Student: The target is the probable Fe(2+)-trafficking protein from Wigglesworthia glossinidia brevipalpis: MKRNIFCHFMKNFHERLDFPPYPGSIGKKIYKNISKKAWEIWKNHQTILINEKQLNMLNKKDRKTIEIEMINFLFKNK

The starting design is an 83-residue minibinder: SRKERRQNSPVIRMLKTLIRIVESMQDIIVDKLNALEAVVERNKGRMSPAYKARADAIDDGLEAIFFMLTVIENLLQRALAAL

Co-folded model of the target and the binder:
């Protein structure tokens, strides 16, 4: 398969992810549309978000908060 | 060069190995979550409430571990960058 994809987040061609980095249909969407570099940027943002909001990964509501932020961060118009 | 020696240090090699392990564990968890959720969807309406509750608890636990591994990897990446 191609090494590079057009990354929705970066608005340019960047190296693709090797595997879907997240489960389900959203994981497939990320795999197709989000570069490895953009995924790393999100993971850094996620860590900051968890620390600043004191999110508990054992809490399903908190994981949902992160998932919603992930979708907005990667795919929302900016 | 000094930069090349640093790149090959035992600590740097260990951090790179740990990062690869965390990423592999997350890939496995993604596969298992996809498989579990497919089983649940395929058997929707045919599952006892007890079986469904067990499946949901397993899914919840795997999701929690997946998110925690993401944080661990980011901390490992930051440690690697500081060296």
């Amino acid at each position: 398969m191609k090494r590079n994809i057009f990354c929705h987040f970066m608005k340019n061609f960047h190296e693709r992810l090797d595997f879907p980095p997240y489960p389900g249909s959203i994981g497939k969407k990320i795999y197709k549309n989000i570069s490895k570099k953009a995924w790393e940027i999100w993971k850094n943002h996620q860590t900051i978000l968890i620390n600043e909001k004191q999110l508990n990964m054992l809490n399903k509501k908190d994981r949902k908060t992160i998932e919603i932020e992930m979708i907005n961060f990667l795919f929302k118009n900016k | 060069s000094r930069k090349e020696r640093r790149q090959n240090s035992p600590v740097i090699r260990m951090l790179k190995t740990l990062i690869r392990i965390v990423e592999s564990m997350q890939d496995i968890i993604v596969d298992k979550l996809n498989a579990l959720e497919a089983v649940v969807e395929r058997n929707k309406g045919r599952m006892s409430p007890a079986y469904k509750a067990r499946a949901d608890a397993i899914d919840d636990g795997l999701e929690a571990i997946f998110f925690m591994l993401t944080v661990i990897e980011n901390l490992l990446q930051r440690a690697l960058a500081a060296l």

How does it sit on the target?

Tutor: Every structure and every effect on binding here is a computational prediction, not a measurement. The binder's second helix lays V30, L33 and N34 against the target loop around Y22, P23 and G24. On its third helix, F67 nestles among target Y22, M57, R63 and I66. Salt bridges join binder D60 and E63 to target R63, and binder E73 to target K43.

Student: What does the swap E63S do in the binder's third helix?

Tutor: E63 lies against target R63 and pairs with its charge. Serine is predicted to strengthen binding slightly, so this variant becomes the best design so far. S63 only grazes the arginine and the salt bridge is gone, so the contacts don't explain the gain.

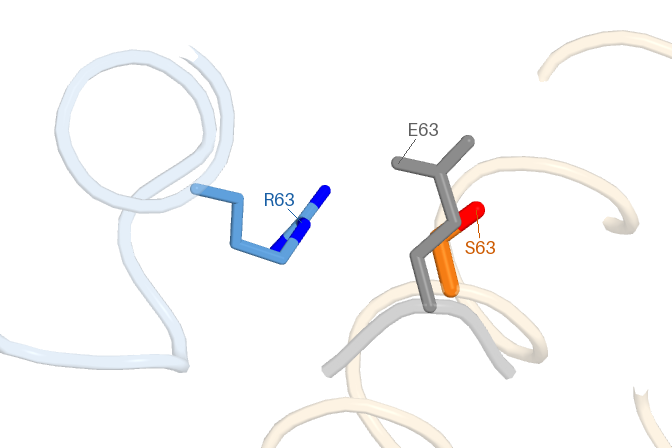
E63S beside target R63, with the old side chain in gray, the new one in orange and the target in blue. Only one of the repeated predictions is pictured each time, with dashes for its possible hydrogen bonds; the text counts only contacts that most of the models share.

Student: With S63 in place, what about V71K on the same helix?

Tutor: V71 just brushes target I50 and M57. Predicted binding stays about the same, and valine remains. Lysine makes fuller contact with both, probably through its long hydrocarbon stem, but bringing a charge near nonpolar residues may offset that.

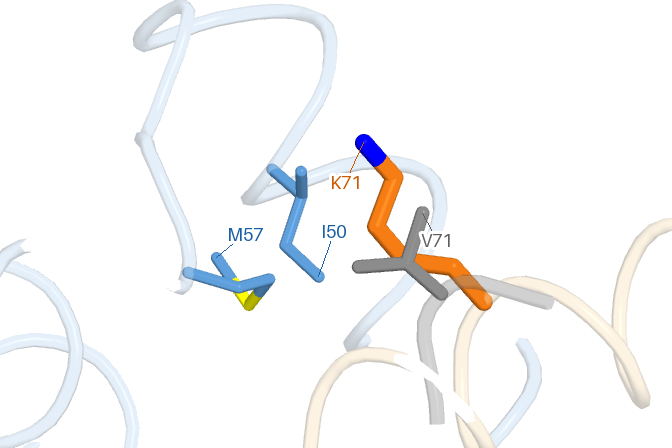
V71K with target I50 and M57.

Student: And a large aromatic there, V71W?

Tutor: Tryptophan in place of that lightly touching valine leaves predicted binding essentially unchanged, so it isn't kept. The ring only skims target I50 and N51, which suggests that the extra bulk finds no pocket to fill.

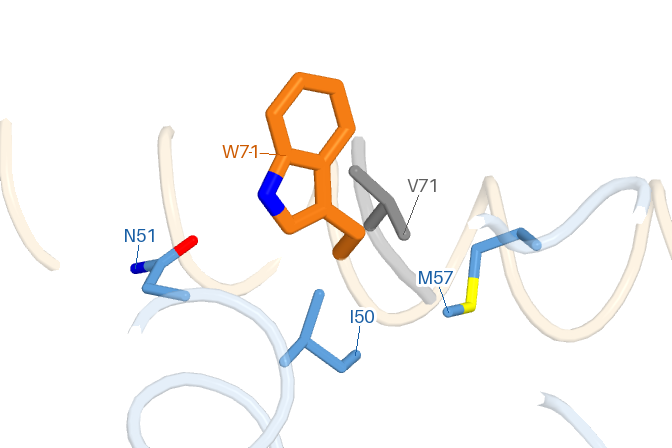
V71W with target I50, N51 and M57.

Student: What happens with N34H and R78Y together?

Tutor: N34, on the second helix, hydrogen-bonds to the backbone of target G24, while R78, on the third, grazes target T47 and N51. The pair is predicted to weaken binding greatly and is dropped. H34 keeps the hydrogen bond and meets target P20, P23, G24 and K28, while Y78 finds no lasting partner. The histidine ring may crowd the loop, but neither swap can be blamed alone.

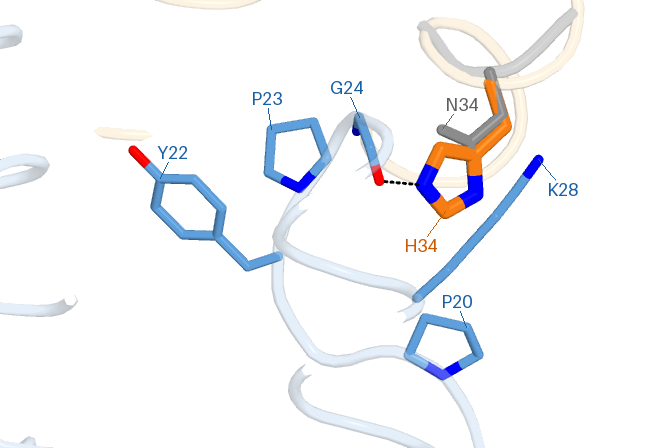
N34H with target P20, Y22, P23, G24 and K28.

Student: How about V30Y with R78S?

Tutor: V30 rests on target Y22 and P23, and R78 again lies at the edge of target T47 and N51. This variant is expected to weaken binding sharply, so neither swap stays. Y30 extends its contacts to target P20, S78 brushes target N44, and binder E23 loses a salt bridge to target K43. Tyrosine could be too bulky against the loop, though its effect isn't isolated.

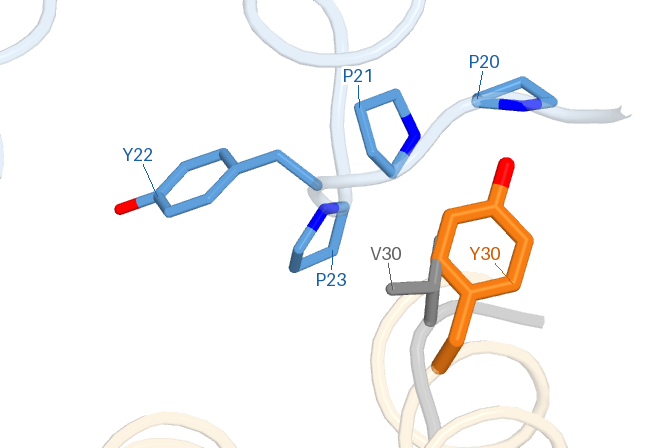
V30Y with target P20, P21, Y22 and P23.

Student: What if the third helix takes F66K and T70L?

Tutor: F66 leans on target Y22, and T70 lightly touches target Q46. Modelled binding hardly moves, and the best design so far stands. K66 lies along target Y22 and P23, and L70 reaches target W39 and K43. Lysine's stem may partly stand in for the ring, or the two swaps may cancel out.

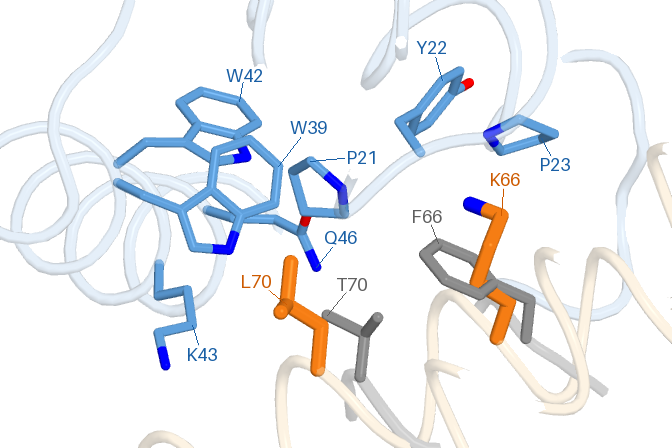
F66K and T70L with target residues including Y22, P23, W39, K43 and Q46.

Student: What does M68I do?

Tutor: M68, on the third helix, sits against target L58 in the best design so far. No real change in binding is predicted, so methionine stays. The shorter, branched isoleucine only just reaches target M57 and L58, suggesting that close contact here contributes little.

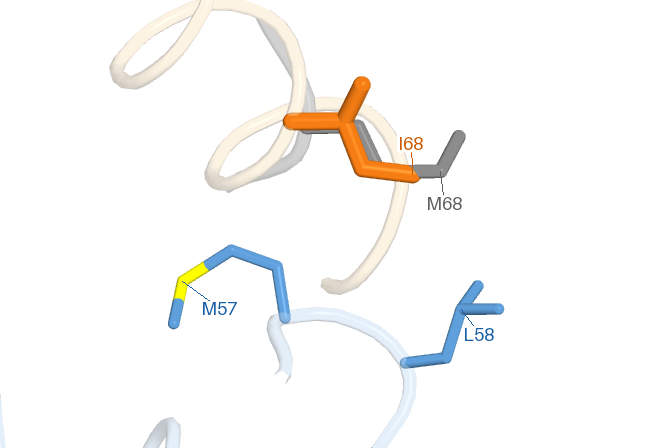
M68I with target M57 and L58.

Student: And R78T by itself?

Tutor: R78 has only its glancing contacts with target T47 and N51. Predicted binding is about level, and the swap is set aside. T78 has no consistent contact with the target, so the arginine seems dispensable. That casts suspicion on N34H and V30Y in the earlier pairs, although tyrosine or serine at position 78 needn't behave like threonine.

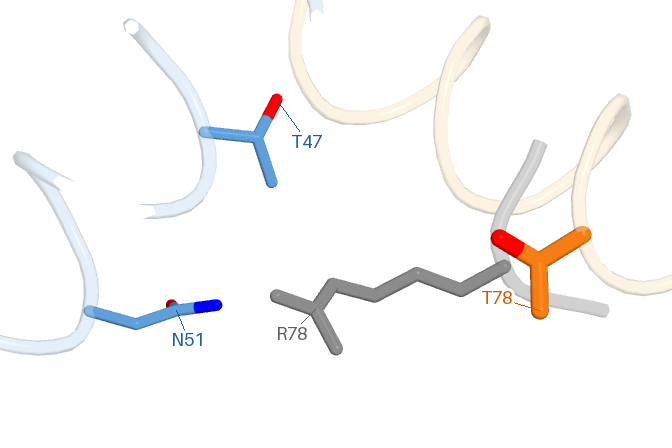
R78T with target T47 and N51.

Student: On the second helix, what comes of D27I with L33K?

Tutor: D27 skims target F19, and L33 rests on target P23. Together the swaps make little difference to computed binding, and neither is carried forward. I27 settles against the F19 ring and K33 still meets the proline, but binder E23 and N74 lose polar links to target K43 and T47, respectively. Gains and losses may balance.

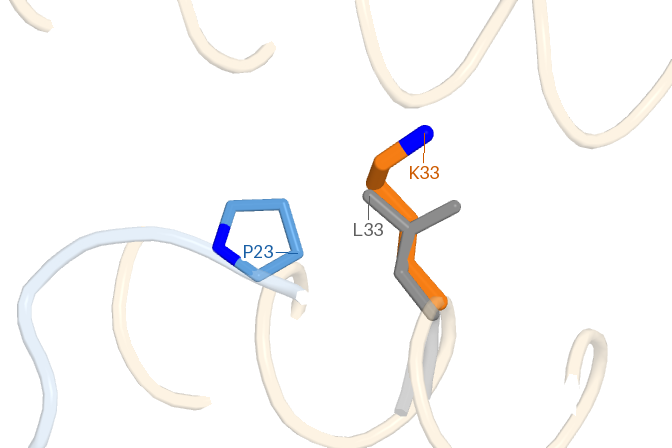
L33K with target P23.

Student: What about D27K alone?

Tutor: Here too the aspartate starts with only a faint touch on target F19. Lysine is predicted to strengthen binding slightly, and it joins S63 in the best design so far. K27 lies against F19, and its hydrocarbon stem plausibly suits an aromatic ring better than a short, charged aspartate does. Isoleucine makes that contact too, but L33K may mask any benefit in that variant.

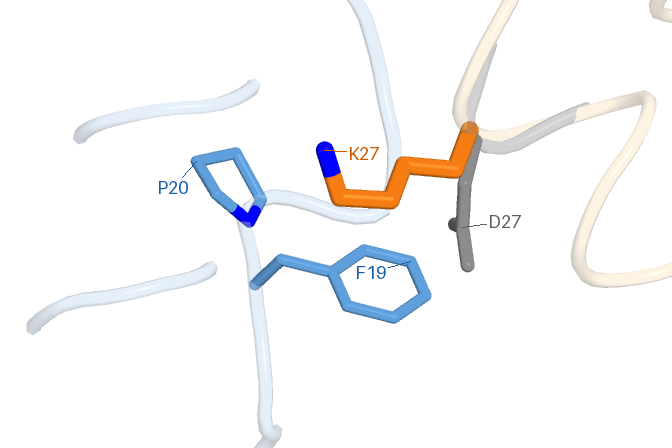
D27K with target F19 and P20.

Student: Building on that, how do Q26I and F66L fare?

Tutor: Q26, on the second helix, has no stable partner on the target, while F66 contacts target Y22. The pair is predicted to strengthen binding, and both swaps enter the best design so far. I26 meets target F19, and L66 sits on target P23. Binder E23 also comes against F19, and binder V30 reaches target P21. A better nonpolar fit along this loop is the likely reason, though the credit can't be divided between the swaps.

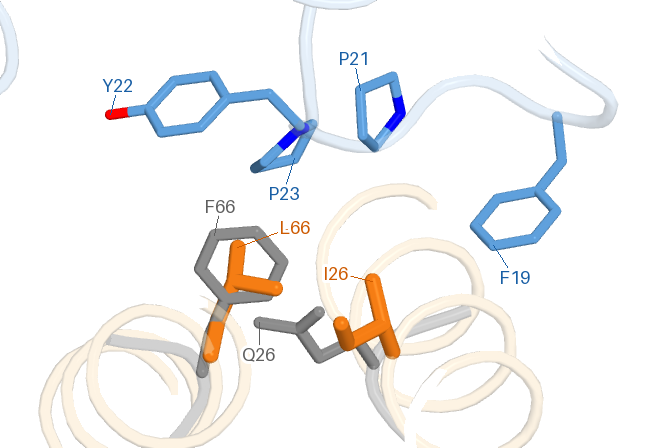
Q26I and F66L with target F19, P21, Y22 and P23.

Student: What does M68T do in this setting?

Tutor: M68 now rests on target M57. Expected binding is much the same with threonine, which isn't adopted. T68 only grazes M57, and binder V71 loses its close contact with that residue. As with isoleucine, position 68 appears to tolerate a shorter side chain.

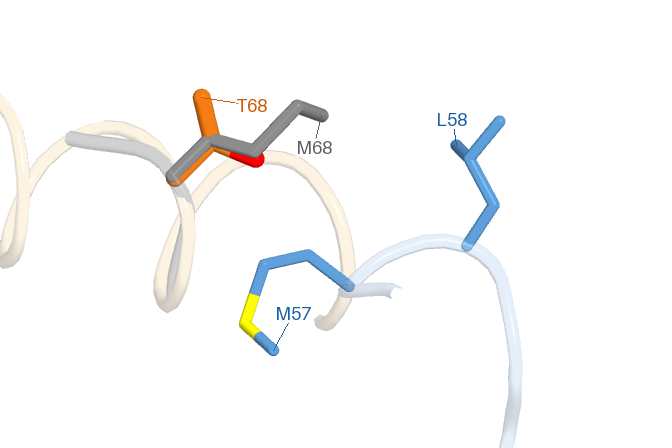
M68T with target M57 and L58.

Student: And V71Y together with Q77E?

Tutor: On the third helix, V71 touches target M57 and Q77 hydrogen-bonds to target K43. The prediction shows no clear shift in binding, so both original residues stay. Y71 spreads over target T47, I50 and M57 and hydrogen-bonds to target N51. E77 forms a salt bridge with K43 but sits near the target's negative E40, so repulsion may offset the added contacts.

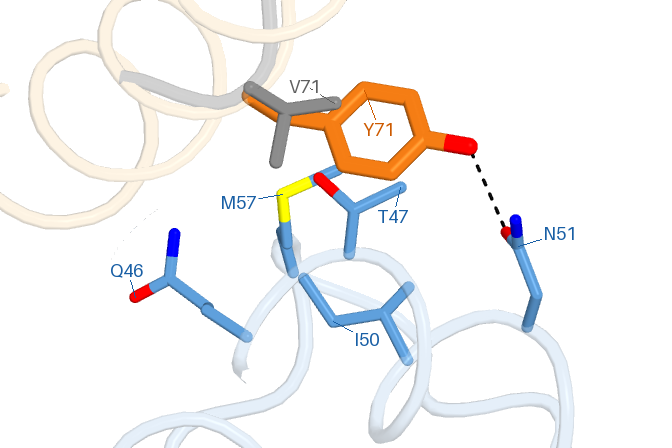
V71Y with target Q46, T47, I50, N51 and M57.

Student: What about removing a charge on the second helix with E23Q?

Tutor: E23 lies against target F19. Binding is predicted to hold steady, and glutamate is retained. Q23 touches the ring more lightly, and binder Q77 loses its hydrogen bond to target K43. Neither that bond nor the charge at position 23 seems decisive.

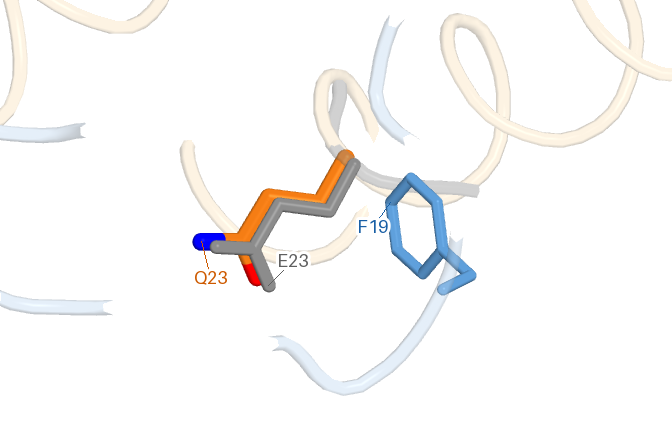
E23Q with target F19.

Student: Suppose E23Q comes with N74D?

Tutor: E23 contacts target F19, while N74, on the third helix, sits against target K43 and N44 and hydrogen-bonds to target N44 and T47. This variant is about even in predicted binding and isn't kept. Q23 stays on F19, and D74 bonds to T47 and the backbone of N44. Aspartate is close to asparagine in shape, which probably lets it fill a similar role.

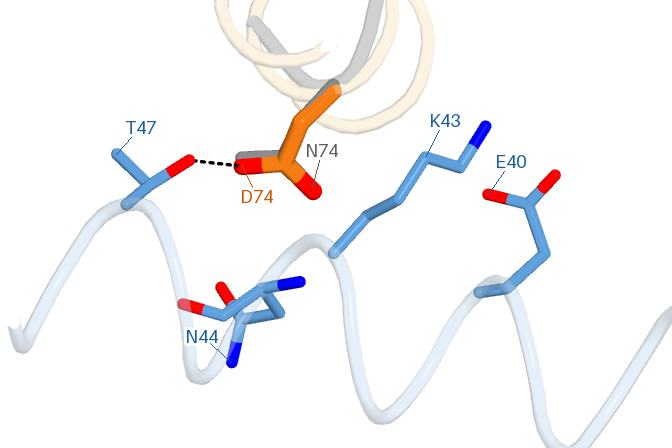
N74D with target E40, K43, N44 and T47.

Student: And reversing the charge, with E23R?

Tutor: The glutamate's partner is again target F19. Arginine leaves modelled binding about where it is, so E23 stays. R23 forms a salt bridge with target E40 but gives up the ring contact, and binder Q77 loses its bond to target K43. It looks like an even trade.

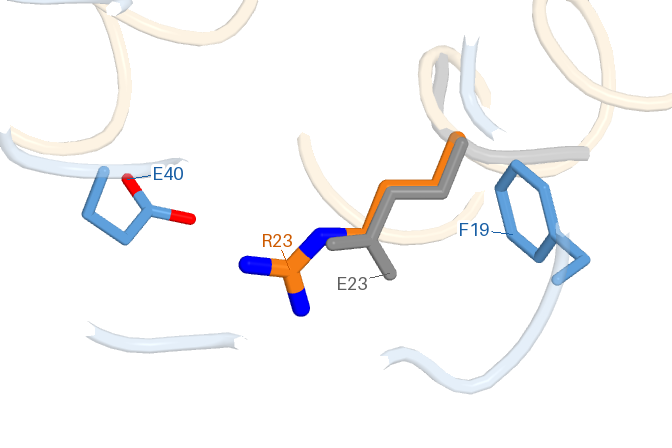
E23R with target F19 and E40.

Student: Which design is best overall?

Tutor: The variant carrying E63S, D27K, Q26I and F66L, a combination predicted to strengthen binding greatly over the start, with a confidently modelled interface. Its sequence is: SRKERRQNSPVIRMLKTLIRIVESMIKIIVDKLNALEAVVERNKGRMSPAYKARADAIDDGLSAILFMLTVIENLLQRALAAL

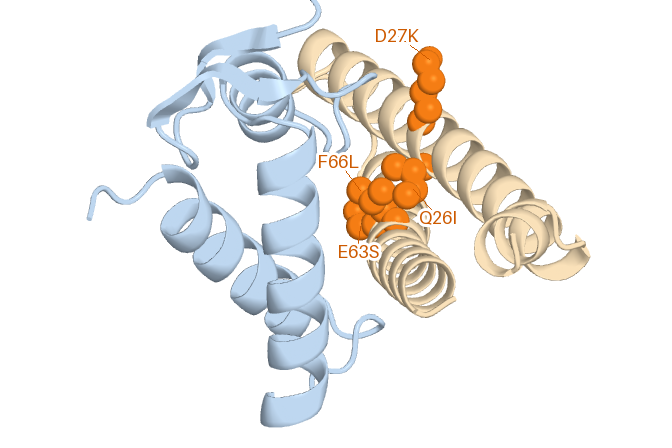
The whole final complex, with the target in pale blue, the binder in pale orange and the side chains that differ from the start as orange spheres.

Student: So what does this target want from a binder?

Tutor: The predictions favor aliphatic side chains along the target loop from F19 to P23. Binder I26 and the long side chain of K27 cover the F19 ring, while binder V30, L33 and L66 meet the prolines and N34 bonds to the backbone of target G24. Binder F67 supplies an aromatic ring among target Y22, M57, R63 and I66, though no variant tests it.

Polar side chains surround these contacts. Binder D60 pairs with target R63, where a small serine at binder position 63 is slightly preferred to a second acid. Binder E73, N74 and Q77 engage the target helix at K43, N44 and T47.

The predictions argue against N34H with R78Y and V30Y with R78S, possibly because rings at positions 30 and 34 crowd the loop. They show no clear reward for enlarging binder position 71, shortening 68 or changing the charge at 23.